Q: What is the target?

A: It is the UPF0225 protein AA310_02710, or possibly one domain of it. The site spans several strands, neighbouring loops and part of a helix, mixing aromatic side chains with polar and charged ones.

Q: The target sequence is: MEITADSPCPCRALDADQASYAQCCQPFHEHRASGQVLPATAEQLMRSRYSAFVLGLADYLLQSWHETTRPAELLLDEDLHWEGLDIVKTRSGGAQASRGVVEFTAHYSQDGQRGSQHEVSTFVRENGAWFYLDALY

The starting design, a 70-residue minibinder, is: MLEAFEEFMRRGIGRFQLTYPRLYRIYFKMKRSGNPEKYLEELKEYLREFASQQREEHRKAVEDFLESLD

In silico complex, binder last:
Amino acid sequence: MEITADSPCPCRALDADQASYAQCCQPFHEHRASGQVLPATAEQLMRSRYSAFVLGLADYLLQSWHETTRPAELLLDEDLHWEGLDIVKTRSGGAQASRGVVEFTAHYSQDGQRGSQHEVSTFVRENGAWFYLDALY
Amino acid sequence: MLEAFEEFMRRGIGRFQLTYPRLYRIYFKMKRSGNPEKYLEELKEYLREFASQQREEHRKAVEDFLESLD
Repeated sequence: MEITADSPCPCRALDADQASYAQCCQPFHEHRASGQVLPATAEQLMRSRYSAFVLGLADYLLQSWHETTRPAELLLDEDLHWEGLDIVKTRSGGAQASRGVVEFTAHYSQDGQRGSQHEVSTFVRENGAWFYLDALY
Repeated sequence: MLEAFEEFMRRGIGRFQLTYPRLYRIYFKMKRSGNPEKYLEELKEYLREFASQQREEHRKAVEDFLESLD
């Protein structure tokens, strides 16, 4: 799978708005570590993390994961093909908030079989940066 | 065995569904099967890898679940 700056962003595959990777998640992937470009909302962070799963960016996933819940290391599933993201619901997590909740379904295929993952994720904003905190269930 | 697996996913770090899709694929195969024990070795192999990724305070819960499958 080849994703370039001009390709539709993976997190928008099922959206009416097919913003490019460069216009959507790439700035976060390239500039979070320096603090120069950060998601403004919990949903933006969630979308950037989904795109990072699609692109295999394990370092971005760990950097954006809150230290109290982060695993020691992250091994991504190389045989799974993510096919789209549906944001089901959000609660709080706006540009002025410090906590947020995002419910989503991520769709995939593996060996010609379709599946999905459903999660209700919680997020916190600390020192201007959103972090993935926990999954509710 | 499926009840324990469901409890592990609900209470523990197995709840991170986007992060750990393979855990859920194994669960669904077992849930749909008339003989879920045929997937038991696949689950055990995965749980060893899963445990190695976890921070120290979470690893014991994974290892306890893994031991319960013996």

Where do the structures and outcomes come from?

A: Both are computed rather than measured, with a model judging each predicted interface. Each variant is compared with the baseline, the best design so far.

Q: What does the swap F50L do?

A: The binder's Phe50, in helix 3, has no stable contact with the target. The swap is predicted to boost binding greatly and becomes the baseline. Leu50 makes no lasting contact either, so the effect is probably indirect, perhaps through helix packing. Elsewhere, the binder's Gln17 gains a backbone hydrogen bond to the target's Gln117. The binder's Arg55 trades hydrogen bonds to the target's Glu67 and Thr68 for packing against Ala72, near the like-charged Arg70.

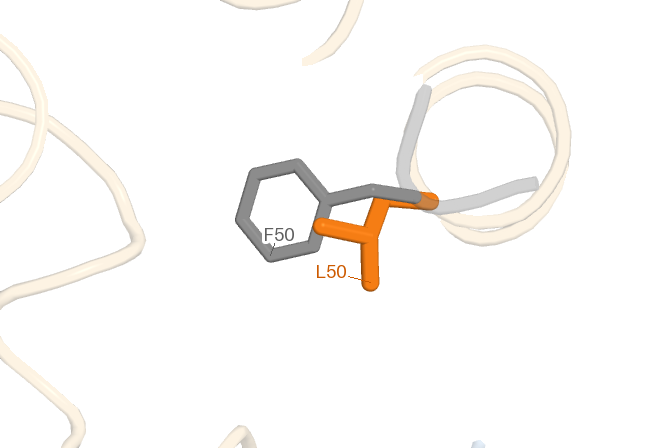
F50L, with no target residue near enough to draw; close-ups show old side chains gray, new ones orange and target residues blue. Only one of the repeated predictions is pictured each time, with dashes for its possible hydrogen bonds; the discussion ignores those that don't recur across predictions.

Q: And G14R?

A: Gly14, in the binder's loop after helix 1, holds no regular contact. Arginine is predicted to diminish binding sharply, and no reliable pose emerges. The loop may need a backbone shape that glycine allows, or lack room for a long side chain.

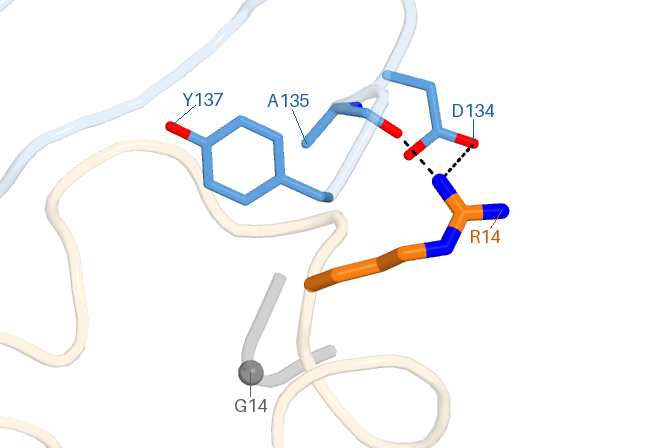
G14R beside the target's Asp134, Ala135 and Tyr137.

Q: What about Y24K, Q53V and R55K together?

A: The binder's Tyr24, in helix 2, rests against the target's Gln117. Gln53, in helix 3, pairs backbones with the target's Ala72 and Glu73, packs against Glu73 and Leu75, and hydrogen-bonds to Leu75's backbone. Arg55, in the following loop, lies against Ala72.

This variant is predicted to boost binding and becomes the baseline. Lys24 hydrogen-bonds to the backbone of the target's Ser116. Val53 gives up the bond to Leu75 but keeps the pairing and packing, plausibly because valine suits a greasy neighbour. Lys55 bonds to the target's Glu67 backbone and packs against Pro71 and Ala72, still near Arg70. No single swap can take the credit.

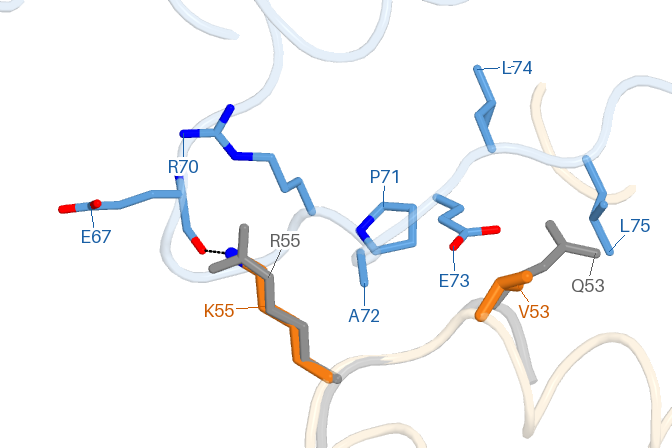
Q53V and R55K with the target's Glu67 and Arg70 through Leu75.

Q: How does F28R fare?

A: Phe28, in the binder's helix 2, has no persistent target contact. A large drop in binding is predicted. Arg28 hydrogen-bonds to the target's Tyr108, but the binder's Gln17 leaves the target's Gln117 for Met46 and Arg49. The new bond apparently cannot repay the disturbance to the loop.

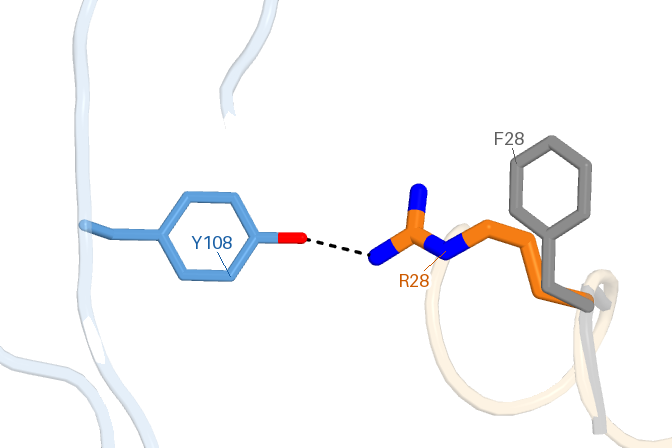
F28R with the target's Tyr108.

Q: What happens with Q17F?

A: The binder's loop residue Gln17 packs against the target's Gln117 and Glu119, makes backbone hydrogen bonds to both, and bonds to Gln117 through a side chain too. Phenylalanine is predicted to diminish binding greatly. It keeps the Gln117 packing and the Glu119 backbone bond, but the hydrogen bonds to Gln117 disappear. This strand seems to prefer a polar partner.

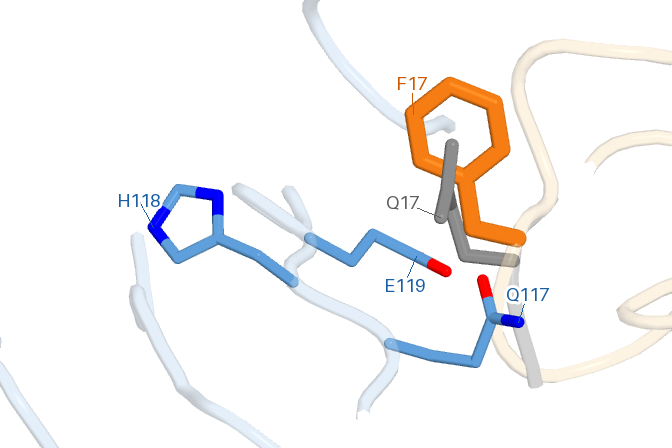
Q17F with the target's Gln117, His118 and Glu119.

Q: Suppose G12H and G14R accompany Q17F?

A: Neither binder glycine has a stable contact, while Gln17 bonds to the target's Gln117 and Glu119. Predicted binding falls steeply, with no dependable pose. G14R and Q17F are each unfavorable alone, so this says little about His12.

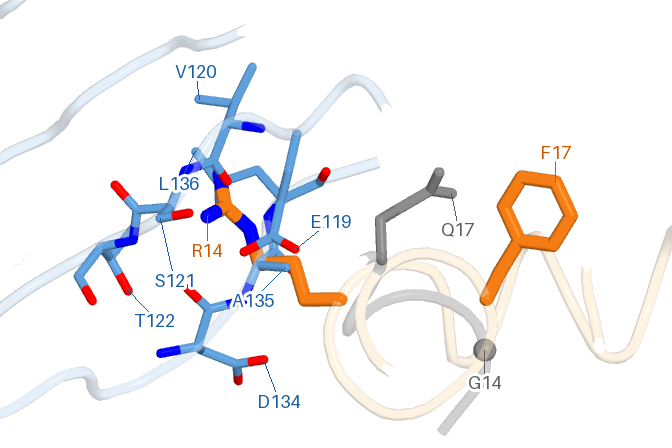
Q17F and G14R laid onto the earlier design's pose, near the target's Glu119 through Thr122 and Asp134 through Leu136.

Q: What does L43F do?

A: Leu43, in the binder's helix 3, makes no lasting target contact. The swap is predicted to diminish binding severely, leaving the pose uncertain. Contacts do not explain this, though the larger ring might disrupt the binder's own packing.

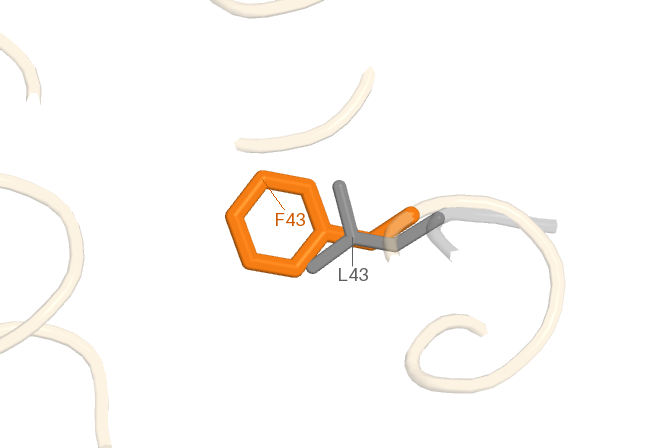
L43F, with no target residue near enough to draw.

Q: And H58A?

A: The binder's His58, in helix 4, leans on the target's Thr69. With alanine, binding is expected to be much weaker, and the model finds no trustworthy pose. A methyl group may be too short to support this edge of the interface.

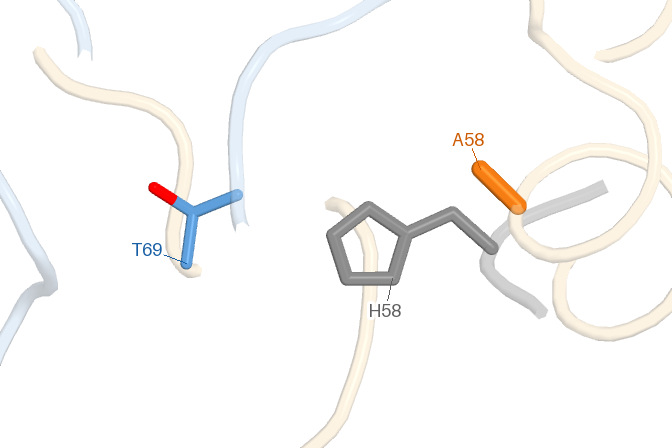
H58A with the target's Thr69.

Q: How does G14R behave on the present baseline?

A: The binder's Gly14 still has no regular target contact. Arginine is again predicted to diminish binding sharply, without a settled pose. The problem probably lies in the loop itself, since it persists on both baselines.

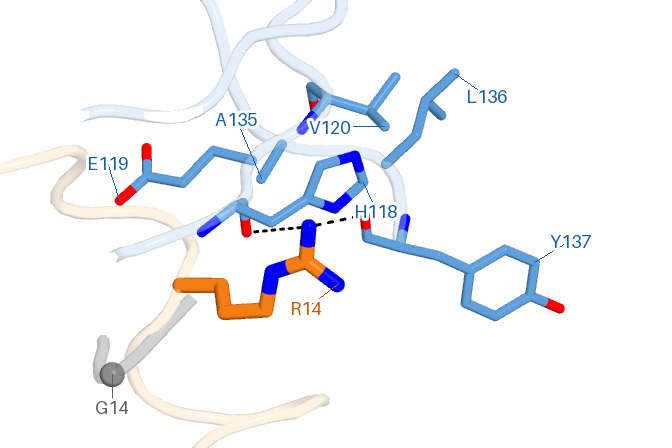
G14R near the target's His118 through Val120 and Ala135 through Tyr137.

Q: What about Y20L?

A: Tyr20, just before the binder's helix 2, only grazes the target's Pro71 and Gln117. Leucine brings a large predicted loss of binding and no reliable pose. Such faint contacts hardly account for that; the ring may instead brace the binder's loop.

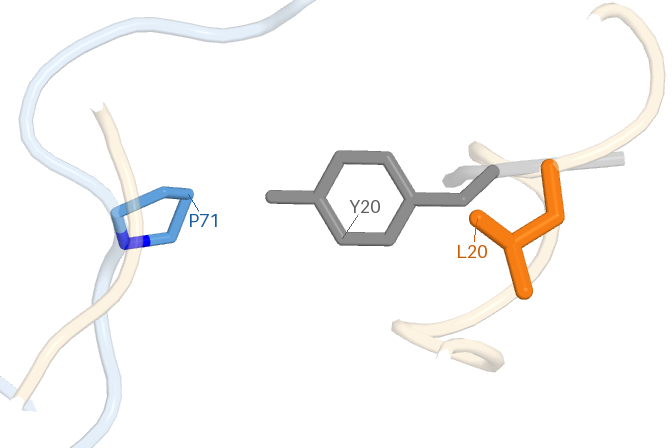
Y20L with the target's Pro71.

Q: And Q54L?

A: Gln54, in the binder's loop after helix 3, brushes the target's Pro71 and Ala72. This swap is predicted to diminish binding greatly, and the pose becomes uncertain. The contacts offer little explanation, although glutamine's polar end might help organize the loop.

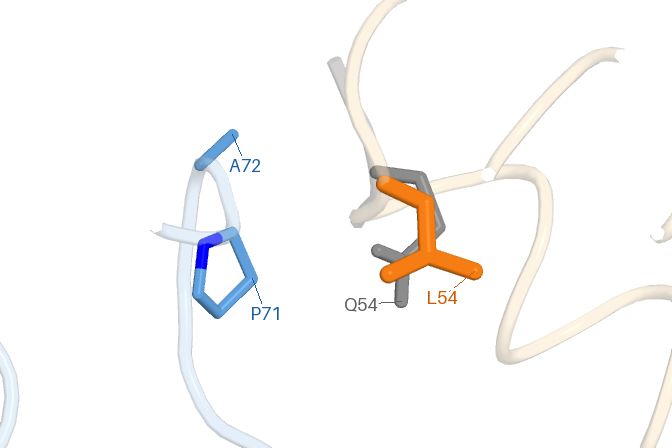
Q54L with the target's Pro71 and Ala72.

Q: What comes of combining F16M, V53G and Q54A?

A: The binder's loop residue Phe16 packs against the target's Trp65, Tyr132 and Asp134. Val53 pairs with the target's Ala72 and Glu73, and Gln54 lies lightly against Pro71 and Ala72. The computed binding drops heavily. The pose shifts, Met16 meets Trp65 and Pro71, and neither Gly53 nor Ala54 holds the target. The binder's Gln17 also loses its backbone bond and packing with Gln117. Smaller side chains may loosen both patches, but their effects cannot be separated.

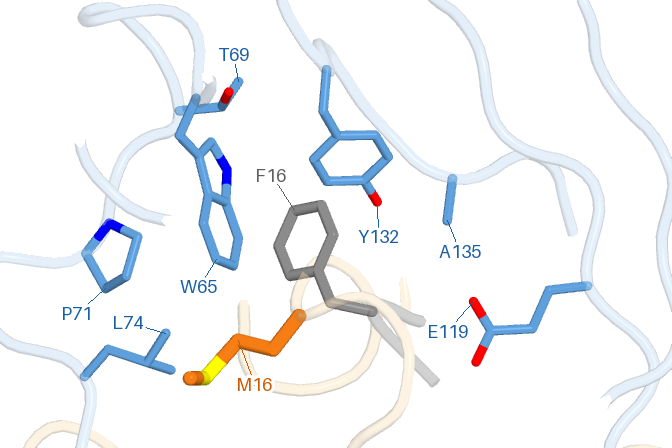
F16M with target residues including Trp65, Pro71 and Tyr132.

Q: What does Y20D do?

A: The binder's Tyr20 has only its faint contact with the target's Pro71 and Gln117. Aspartate is predicted to diminish binding drastically, with no credible pose. Since greasy and acidic replacements both fare poorly, the tyrosine's size or ring shape probably matters.

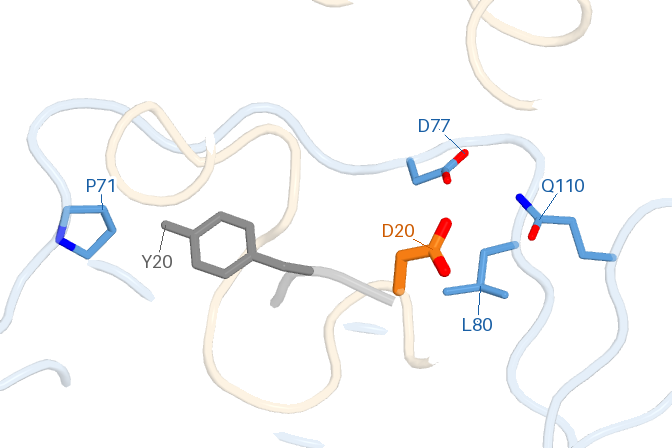
Y20D with the target's Pro71, Asp77, Leu80 and Gln110.

Q: How about G14R, Q17F and R25L together?

A: The binder's Gly14 has no stable partner, and Gln17 bonds to the target's Gln117 and Glu119. Arg25, in helix 2, forms a salt bridge with the target's Asp77, packs against Tyr108 and Gln110, and hydrogen-bonds to Gln110. Much weaker binding is predicted, and the pose is unresolved. Leucine cannot supply those polar bonds, but the other swaps could explain the loss alone.

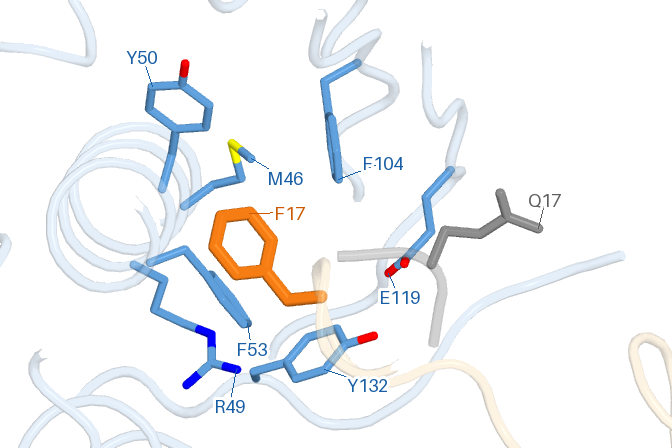
Q17F laid onto the earlier design's pose, among target residues including Met46, Phe53, Phe104 and Glu119.

Q: And R10S?

A: Arg10, in the binder's helix 1, lies against the target's Tyr137. Serine is predicted to diminish binding greatly. It holds no contact, presumably being too short to reach the ring. The binder's Gln17 loses its backbone bond to the target's Gln117, and new contacts with Ala135 and Glu119 do not appear to compensate.

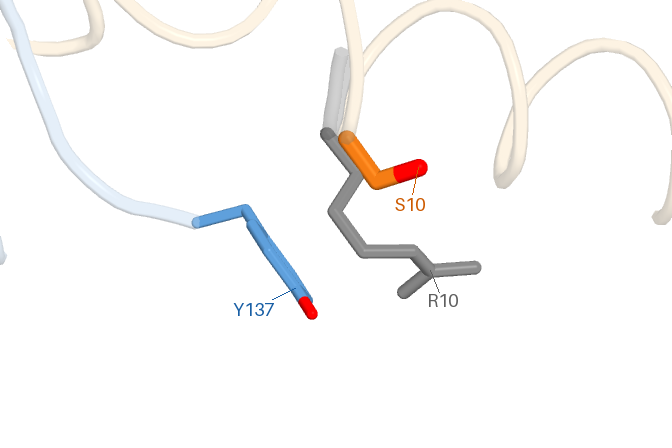
R10S with the target's Tyr137.

Q: What happens with R10Y, R15P and F16A?

A: The binder's Arg10 touches the target's Tyr137. In the loop, Arg15 forms a salt bridge with the target's Asp134 and packs against Ala135, while Phe16 contacts Trp65, Tyr132 and Asp134. The prediction is a steep fall in binding, without a dependable pose. Proline removes a charge and constrains the backbone, and alanine removes a ring; any of the swaps could contribute.

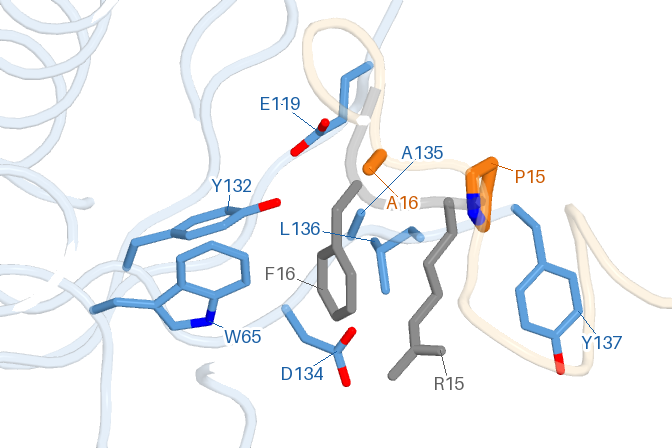
F16A and R15P laid onto the earlier design's pose, near target residues including Trp65, Tyr132 and Asp134.

Q: What about R11I, F16L and K24H?

A: Arg11, in the binder's helix 1, also rests on the target's Tyr137. Phe16 sits against the target's Trp65, Tyr132 and Asp134, and Lys24 bonds to Ser116's backbone. Together the swaps are predicted to diminish binding sharply. Ile11 has no lasting contact, Leu16 retains only Trp65, and His24 packs against Gln117 instead of bonding to Ser116. The binder's Gln17 loses its backbone bond to Gln117, so the cost may be spread over several places.

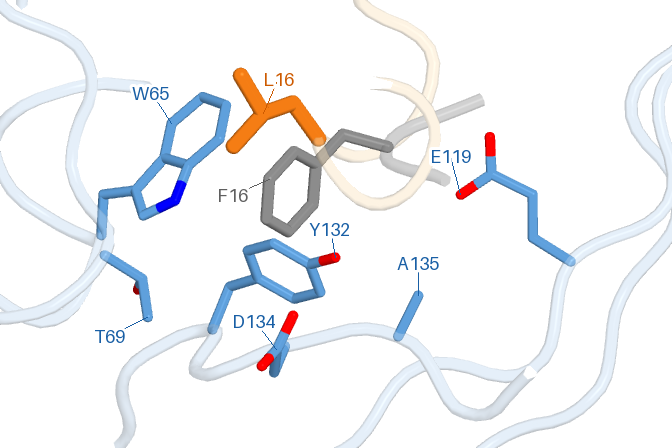
F16L with target residues including Trp65, Tyr132 and Asp134.

Q: And F16Y, Y20S and V53M?

A: The binder's Phe16 occupies the target's Trp65 and Tyr132 patch, Tyr20 skims Pro71 and Gln117, and Val53 packs against Glu73 and Leu75. Binding is expected to diminish greatly, and no reliable pose emerges. Losing Tyr20's ring fits the other results there, but the added hydroxyl at 16 or the longer side chain at 53 could also matter.

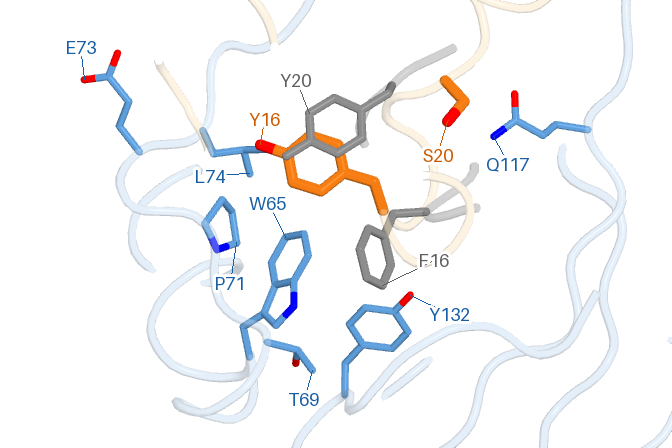
F16Y and Y20S with target residues including Trp65, Pro71, Gln117 and Tyr132.

Q: Which design is best overall?

A: The one carrying F50L, Y24K, Q53V and R55K. It is predicted to bind far better than the start, and its interface is modelled with confidence.

Its sequence is: MLEAFEEFMRRGIGRFQLTYPRLKRIYFKMKRSGNPEKYLEELKEYLRELASVQKEEHRKAVEDFLESLD

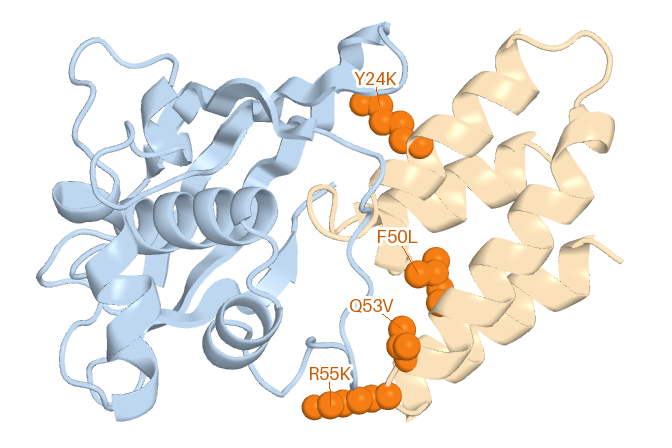
The final complex, with the target pale blue, the binder pale orange and side chains that differ from the start as orange spheres.

Q: What does this target want from a binder?

A: The predictions favor a loop laid across the target's strands and aromatic residues. The binder's Phe16 covers the target's Trp65 and Tyr132, Leu18 meets Phe53, Trp82 and Phe104, Thr19 touches Phe53 and Trp65, and Pro21 rests on Leu80 and Trp82. Of these, only Phe16 is varied, and never alone. Position 17 favors polar glutamine over phenylalanine; its backbone bond to the target's Gln117 vanishes in every unfavorable variant with a reliable pose.

Around that loop, the favored design uses long basic side chains: Arg10 and Arg11 against the target's Tyr137, Arg15 with Asp134, Lys24 with Ser116 and Arg25 with Asp77. Val53, Lys55 and His58 hold the target's loop from Glu67 to Leu75.

The predictions also favor Leu50 and keeping Gly14, Tyr20, Phe28, Leu43 and Gln54, although these binder residues make little or no target contact. They argue against shortening Arg10 or His58, adding bulk at 14 or 43, and gaining a peripheral hydrogen bond at the expense of the central loop's fit.